The target is a YgiT-type zinc finger domain-containing protein from Lentisphaerota.

Target sequence: MICDNCGKNRAFKRKMTHSYGKGKNLVLIENIPVIDCPDCGEQVLTSDTLKEIENIRKGGDKQLKQRFIPVAQFA

Starting nanobody (VHH), numbered sequentially along the chain: EVQLQESGGGLVQAGGSLRLSCAASGRTDIIGQMGWFRQAPGKEREFVAEINWSIGIKYYADSVKGRFTISRDNAKNTVYLQMNSLKPEDTAVYYCAAEDDYDIDITYWGQGTQVTVSS

Backbone model:
């Protein structure tokens, strides 16, 4: 697909996982669609994806899957 | 907590370019995302661009796609907005903003920098 930054037709969609927030607001979001351009290095979210992430982060009543994650802390 | 200082605004002719900088200081370890908003006289503040602080993923308003590029320099705790192909409608005060990663309801704002694009 066409890259909005450099104009070359080499951009592609990929999926990523990223944790948002810290402390009690930490949420892990999997399978985030990202537009990636290998030629200029831009990695961009669509407006729909950004809105979905904001909805997830701001909560509301939807249940999220829970997983136990070991946490290590340096003193 | 977080202090933001913008620079790089000014007067430029249509078609020209400017680069804005926003330096963050204080508790910069709490920043999740940084970005730019703008406000023209008599209009509401509108979103321009945003970058995730840790992984560099970006989002642009439709009105600036292909003309503006957001980037960051982790060593300087600074975010940049490269503005190319400027139009008179880009005239506004540009504000740097940083989102608190521990409290999504908290946003830190800079004082703003004036960008004026003459025809």
């Amino acid at each position: 697909m066409i890259c909005d930054n450099c104009g070359k037709n080499r951009a592609f969609k990929r999926k990523m996982t990223h944790s948002y927030g810290k402390g009690k607001n930490l949420v892990l979001i999997e399978n985030i669609p990202v537009i990636d351009c290998p030629d200029c290095g831009e990695q961009v979210l669509t407006s729909d994806t950004l809105k979905e992430i904001e909805n997830i982060r701001k909560g509301g009543d939807k249940q999220l899957k829970q997983r136990f994650i070991p946490v290590a802390q340096f003193a | 907590e977080v202090q933001l200082q913008e620079s790089g605004g000014g007067l430029v002719q249509a078609g020209g370019s400017l680069r804005l900088s926003c330096a963050a200081s204080g508790r910069t370890d709490i920043i999740g995302q940084m970005g730019w908003f703008r406000q023209a006289p008599g209009k509401e503040r509108e979103f321009v661009a945003e970058i995730n602080w840790s992984i560099g993923i970006k989002y642009y308003a439709d009105s600036v796609k292909g003309r503006f590029t957001i980037s960051r320099d982790n060593a300087k705790n600074t975010v940049y907005l490269q503005m190319n192909s400027l139009k008179p409608e880009d005239t506004a005060v540009y504000y740097c903003a940083a989102e608190d990663d521990y409290d999504i309801d908290i946003t830190y704002w800079g004082q703003g920098t004036q960008v004026t694009v003459s025809s």

All structures and all gains or losses in binding described here are computed predictions, not measurements.

The first mutant carries Y102Q in the nanobody's CDR3, and its predicted affinity is lower than that of its parent, the starting design. The change replaces a broad aromatic ring with a flexible polar amide, which generally offers less surface for packing. Neither design is placed reliably on the target, however, so no particular contact can explain the result. Tyr102 stays.

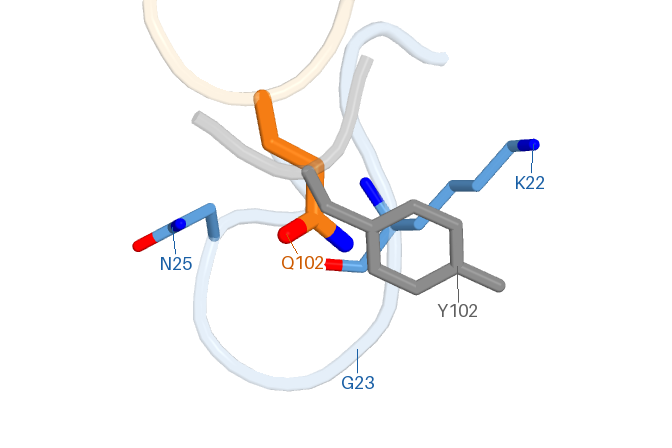
Y102Q is shown near target Lys22, Gly23 and Asn25, with the old side chain in gray, the new one in orange and the target's residues in blue. These views use one predicted model apiece and draw its polar contacts as dashes; the text counts only contacts that most of the models share.

I55P+Y59N, a pair of changes in CDR2, is inferior by the score. Proline restricts the backbone and removes an amide hydrogen, while asparagine is much smaller than the tyrosine it replaces. Either could be costly, but the two arrive together and there is no dependable model of the complex to tell them apart. Both are dropped.

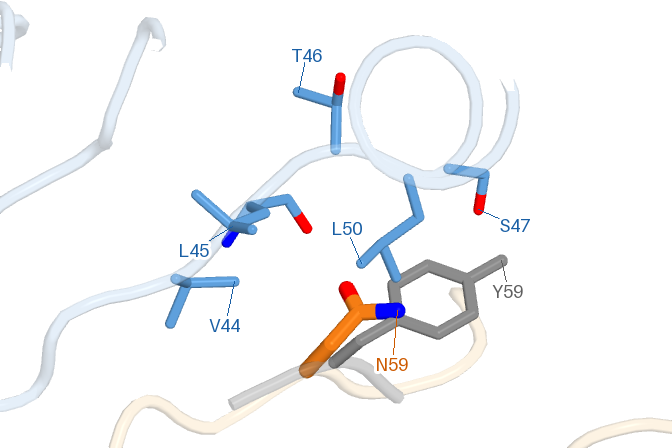
Y59N is shown beside target Val44, Leu45, Thr46, Ser47 and Leu50.

With E50R+Y59R, also in CDR2, predicted affinity is lower. Two long, positively charged side chains replace an acid and an aromatic ring, a considerable shift in the charge of this face of the nanobody. The binding geometry is still uncertain, so the cause is unresolved, and the starting design remains the parent.

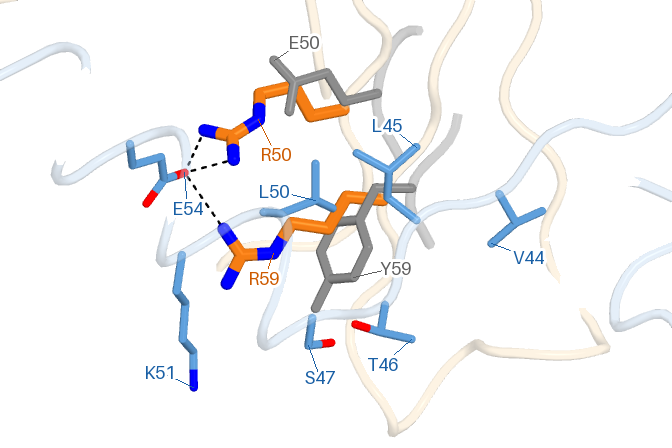
E50R+Y59R is shown with target Val44, Leu45, Thr46, Ser47, Leu50, Lys51 and Glu54.

The single CDR2 change K58R is inferior to the parent by the score. Arginine keeps lysine's positive charge but spreads it over a larger, flat group. Without a trustworthy placement on the target, the contacts offer no explanation, although the result shows that conserving charge does not guarantee a neutral outcome. Lys58 is retained.

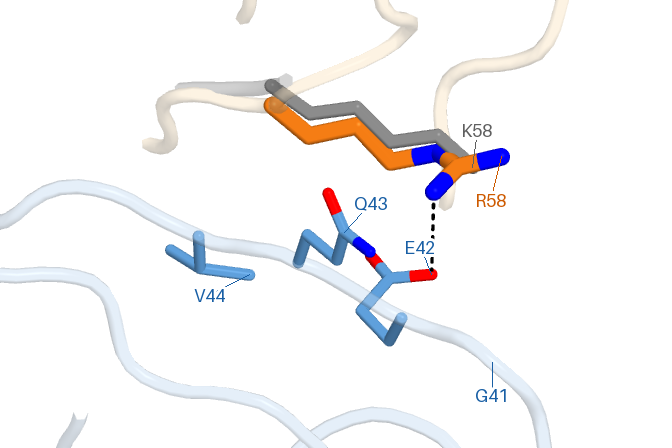
K58R is shown alongside target Gly41, Glu42, Gln43 and Val44.

I30A+I55N+I106T alters one isoleucine in each CDR, and predicted affinity is higher. The nanobody now settles into a position definite enough for its contacts to be read. In CDR1, Ala30 grazes target Lys22. In CDR2, Asn55 rests against target His18, on a strand. In CDR3, Thr106 makes no lasting contact with the target.

Each change trades a bulky hydrophobic side chain for something smaller or more polar, which may suit the loops or the polar target residues nearby. Asn55 has the most direct contact, but that does not establish it as the cause, since none of the changes is tested alone. All three are carried forward in the new parent.

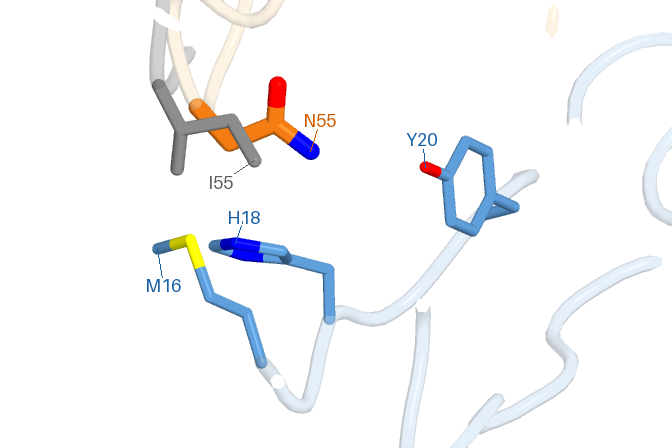
I55N is shown near target Met16, His18 and Tyr20.

N52W+D103E, spanning CDR2 and CDR3, is far inferior by the score. In the parent, Asn52 only brushes target Tyr20, and Asp103 has a similarly faint contact with target Asn25. The mutant has no reliable binding position at all. Tryptophan may be too large for the space at position 52, or the longer glutamate may disturb CDR3. Light contact evidently does not mean that a pair of positions can be changed freely, and the parent is kept.

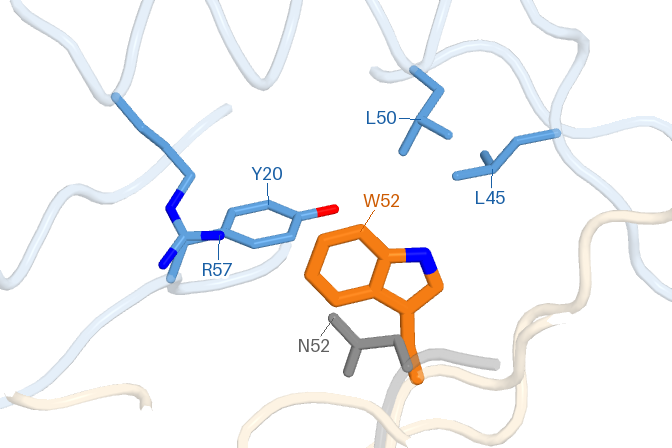
N52W is shown among target Tyr20, Leu45, Leu50 and Arg57.

For I31V in CDR1, predicted affinity is about the same as the parent's. Isoleucine and valine both make only glancing contact with target Lys22. Valine keeps the branched, hydrophobic character and is one carbon smaller, and that carbon appears to do little at the interface. With no clear gain, Ile31 stays.

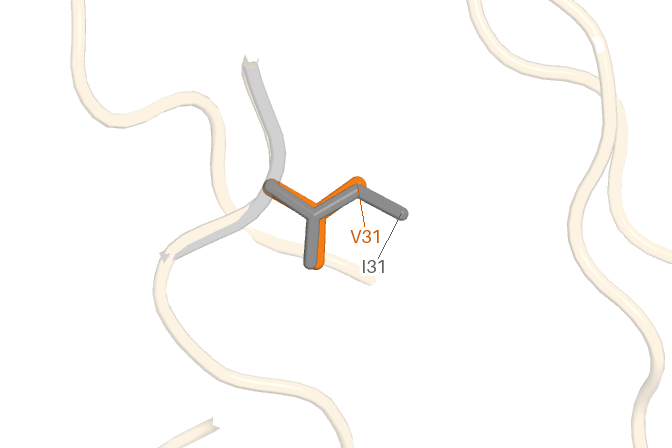
I31V is shown on its own, with no target residue near enough to be drawn.

A30D+K58V+Y102D changes all three CDRs and gives much lower predicted affinity. The parent's Ala30 hardly meets the target, but the other two residues are well engaged. Lys58 lies against target Glu42 and forms a salt bridge with it, while its backbone hydrogen-bonds to the backbone of target Gln43 and Leu45, much as neighboring strands pair in a sheet. Tyr102 leans on target Lys22 and Gly23 and makes a backbone hydrogen bond with target Asn25.

The mutant can no longer be placed with confidence. Valine cannot form the salt bridge, and aspartate cannot supply the surface of a tyrosine ring. Both are plausible causes, though their shares, and that of Asp30, are unknown. None of the changes is kept.

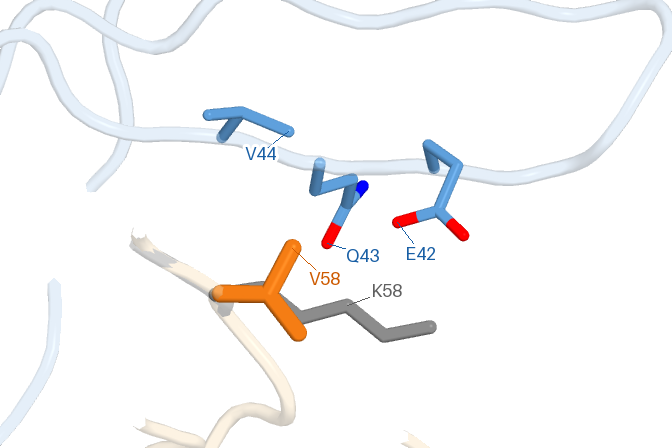
K58V is laid onto the parent's pose beside target Glu42, Gln43 and Val44.

The mutant S54N+I104L is superior by the score. In CDR2, Ser54 has no consistent contact, whereas the longer Asn54 just reaches target Lys22. In CDR3, Leu104 sits against the same target residues as Ile104 does in the parent: Asn25 in a loop, and Arg57 and Lys58 in a helix. Arginine and lysine have long hydrocarbon stems, so a hydrophobic side chain can pack against them despite their charged tips.

Nearby, the nanobody's Asp101 gains a backbone hydrogen bond with target Asn25. Leucine branches farther from the backbone than isoleucine and may let CDR3 settle more comfortably, although this mutant alone cannot separate the two changes. Both pass into the new parent.

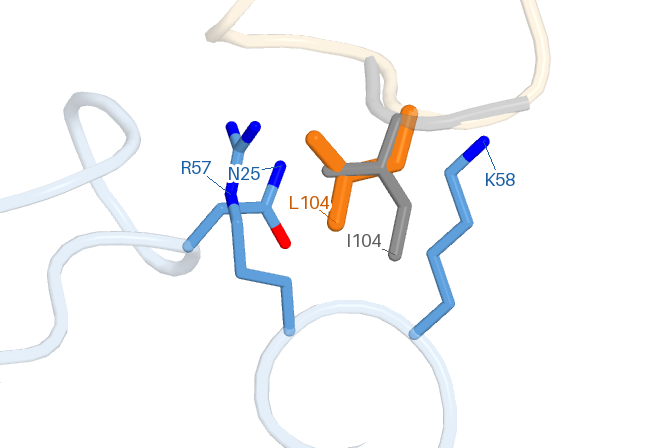
I104L is shown with target Asn25, Arg57 and Lys58.

With I57H+D101Y, predicted affinity is far lower. In the parent, CDR2's Ile57 lies along the target strand at Gln43, Val44 and Leu45. CDR3's Asp101 fits against target Gly21 and Lys22, makes backbone hydrogen bonds with Lys22 and Asn25, and forms salt bridges with both Lys22 and Arg57. One small acid thus links a target loop to a target helix.

No dependable complex emerges for the mutant. Tyrosine removes the bridging charge and adds bulk, while histidine brings a polar ring to a largely hydrophobic patch. Either could account for the loss, and the parent stands.

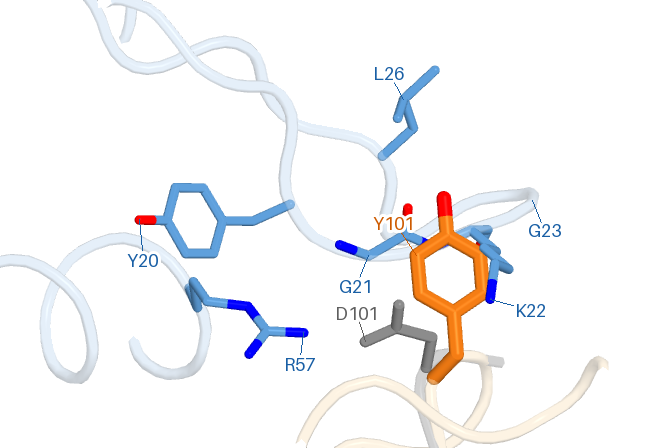
D101Y is overlaid on the parent's pose with target Tyr20, Gly21, Lys22, Gly23, Leu26 and Arg57.

K58D, alone in CDR2, is greatly inferior by the score. The parent's Lys58 pairs with target Glu42 and holds the target strand through its backbone, whereas the mutant has no well-defined binding position. Aspartate would put a negative charge next to Glu42, probably turning attraction into repulsion and unsettling the backbone pairing as well. This single change shows that position 58 matters in its own right. Since arginine also falls short in the starting design, lysine's shape may count along with its charge. Lys58 remains.

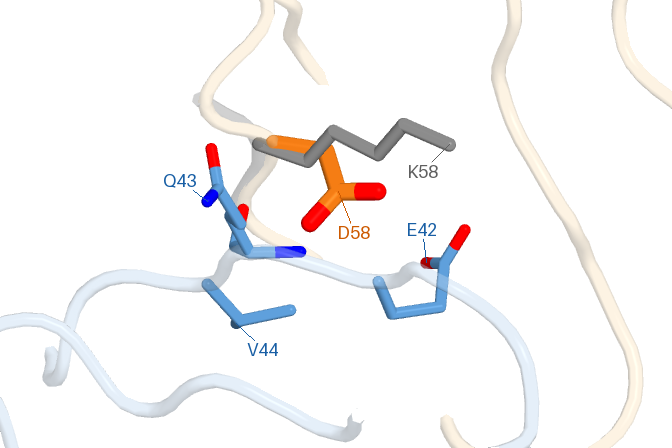
K58D is laid onto the parent's pose next to target Glu42, Gln43 and Val44.

At the neighboring CDR2 position, I57R makes predicted affinity much lower. Isoleucine's packing against target Gln43, Val44 and Leu45 gives way to a complex too uncertain to interpret. A likely reason is that arginine is long and charged, and costly to bury against a mostly nonpolar surface without an acidic partner. That reading also fits the earlier mutant containing His57. The change is discarded.

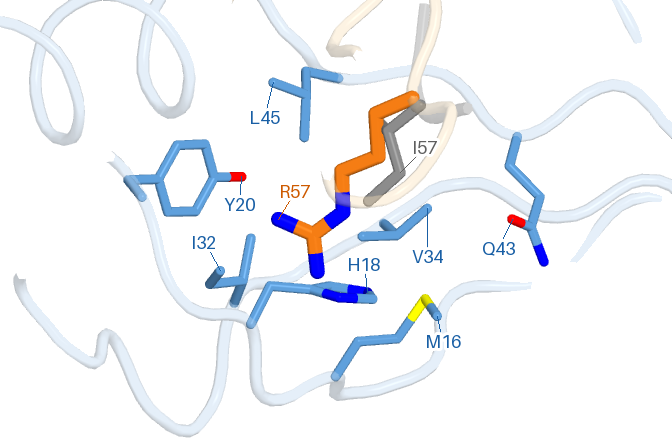
I57R is overlaid on the parent's pose among target Met16, His18, Tyr20, Ile32, Val34, Gln43 and Leu45.

At the same position, I57L makes predicted affinity higher. Leucine keeps the contacts with target Gln43 and Leu45, gives up Val44, and reaches His18 and Val34, spreading its packing across more of the target's strands. The nanobody's Asn55 also gains a hydrogen bond to target Tyr20.

Leucine and isoleucine have the same size and similar hydrophobicity, so the advantage probably comes from shape. Once a position has suitable chemistry, moving a branch point can still improve the fit. This mutant becomes the parent.

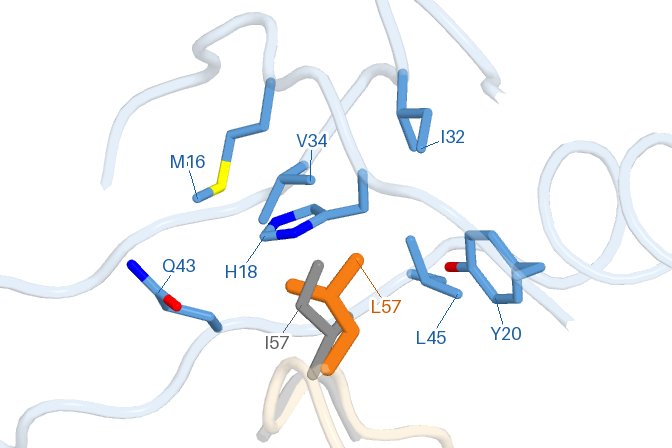
I57L is shown among target Met16, His18, Tyr20, Ile32, Val34, Gln43 and Leu45.

N54S restores the original CDR2 residue and is roughly level with the parent by the score. The faint contact with target Lys22 disappears. Elsewhere, the nanobody's Gln33 gains a hydrogen bond to target Arg57, and its Leu57 loses contact with target His18. These shifts may offset each other or simply matter little. The near tie suggests that I104L supplies most of the earlier gain from S54N+I104L. The parent keeps Asn54.

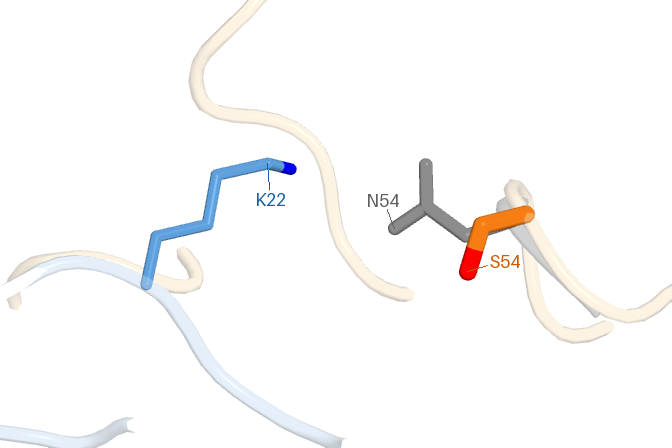
N54S is shown near target Lys22.

For L57V+Y59A, both in CDR2, predicted affinity is lower. Val57 still meets target His18, Gln43 and Leu45 but no longer reaches Val34. The parent's Tyr59 covers target Thr46, Ser47 and Leu50, where a strand leads into a helix, and Ala59 retains only Leu50. The nanobody's Phe47 picks up contact with target Leu50, but hydrogen bonds are lost from Asn55 to target Tyr20 and from Tyr60 to target Glu42. The smaller side chains probably leave the interface less well filled, though the cost cannot be assigned to either alone. Neither is adopted.

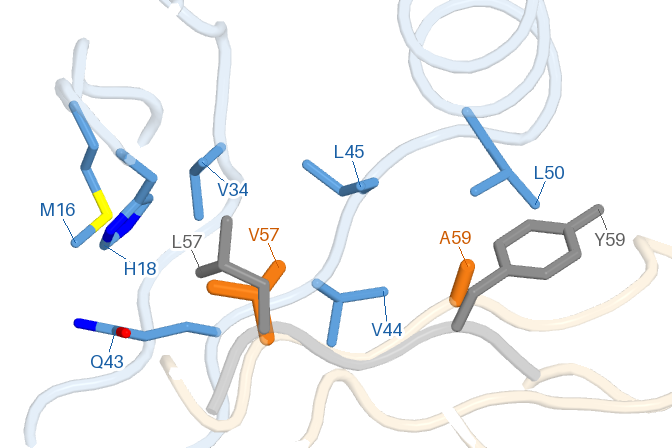
L57V+Y59A is shown with target Met16, His18, Val34, Gln43, Val44, Leu45 and Leu50.

Y59W in CDR2 is inferior by the score. Tryptophan keeps the contact with target Leu50 and adds Leu45, but loses those that tyrosine makes with Thr46 and Ser47. The larger ring system seems to favor the hydrophobic leucines at the expense of the polar start of the helix. Extra aromatic surface does not appear to make up for the altered fit, and Tyr59 stays.

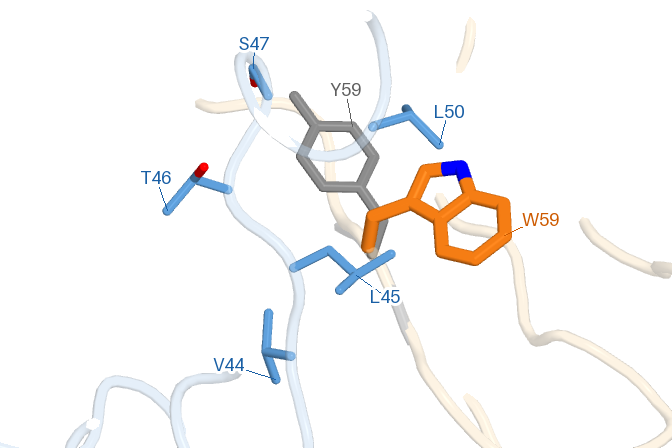
Y59W is shown beside target Val44, Leu45, Thr46, Ser47 and Leu50.

The best design overall is I30A+S54N+I55N+I57L+I104L+I106T. Its predicted affinity is far higher than that of the starting nanobody, and its interface is modelled with moderate confidence.

Final sequence: EVQLQESGGGLVQAGGSLRLSCAASGRTDAIGQMGWFRQAPGKEREFVAEINWNNGLKYYADSVKGRFTISRDNAKNTVYLQMNSLKPEDTAVYYCAAEDDYDLDTTYWGQGTQVTVSS

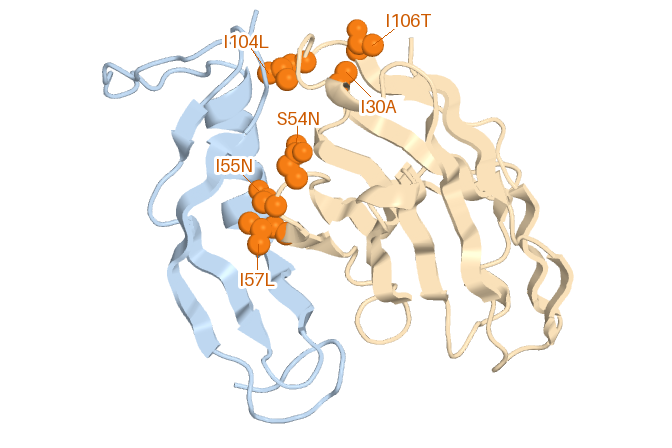
The whole final complex is shown with the target in pale blue, the nanobody in pale orange and the side chains that differ from the start as orange spheres.

Against this target, the predictions favor a binder that lays CDR2 along the target's strands and sets CDR3 between the Lys22 loop and the helix bearing Arg57. In CDR2, they favor leucine at position 57 for the patch around target Val34 and Leu45, lysine at 58 for target Glu42, and tyrosine at 59 for target Thr46, Ser47 and Leu50. A small polar residue at 55, here asparagine, suits target His18 and Tyr20, although its benefit is seen only alongside other changes.

In CDR3, the favored arrangement has an acid at 101 between target Lys22 and Arg57, tyrosine at 102 against the loop, and leucine at 104 against target Asn25 and Arg57. Other modelled contacts are not tested by any change. The nanobody's Glu99 forms a salt bridge with target Arg57, its Asp29 makes a backbone hydrogen bond with target Lys22, and its framework residues Tyr60, Gly66 and Thr69 hydrogen-bond to target Glu42, Asp4 and Asn5, respectively. Binder positions 31 and 54 tolerate the modest swaps tried.

The predictions argue against arginine at binder position 57, an acid at 58 and tryptophan at 59. Less directly, since the evidence comes from combined changes, they also disfavor shrinking 57 and 59 together or placing large aromatic rings at 52 and 101. The nanobody's Glu50 sits near the like-charged target Glu54, but its only reversal comes with Y59R and lowers predicted affinity, so the value of relieving that repulsion is unknown. Overall, they favor keeping the salt bridges and tyrosines in place while refining the shape of the hydrophobic side chains beside them.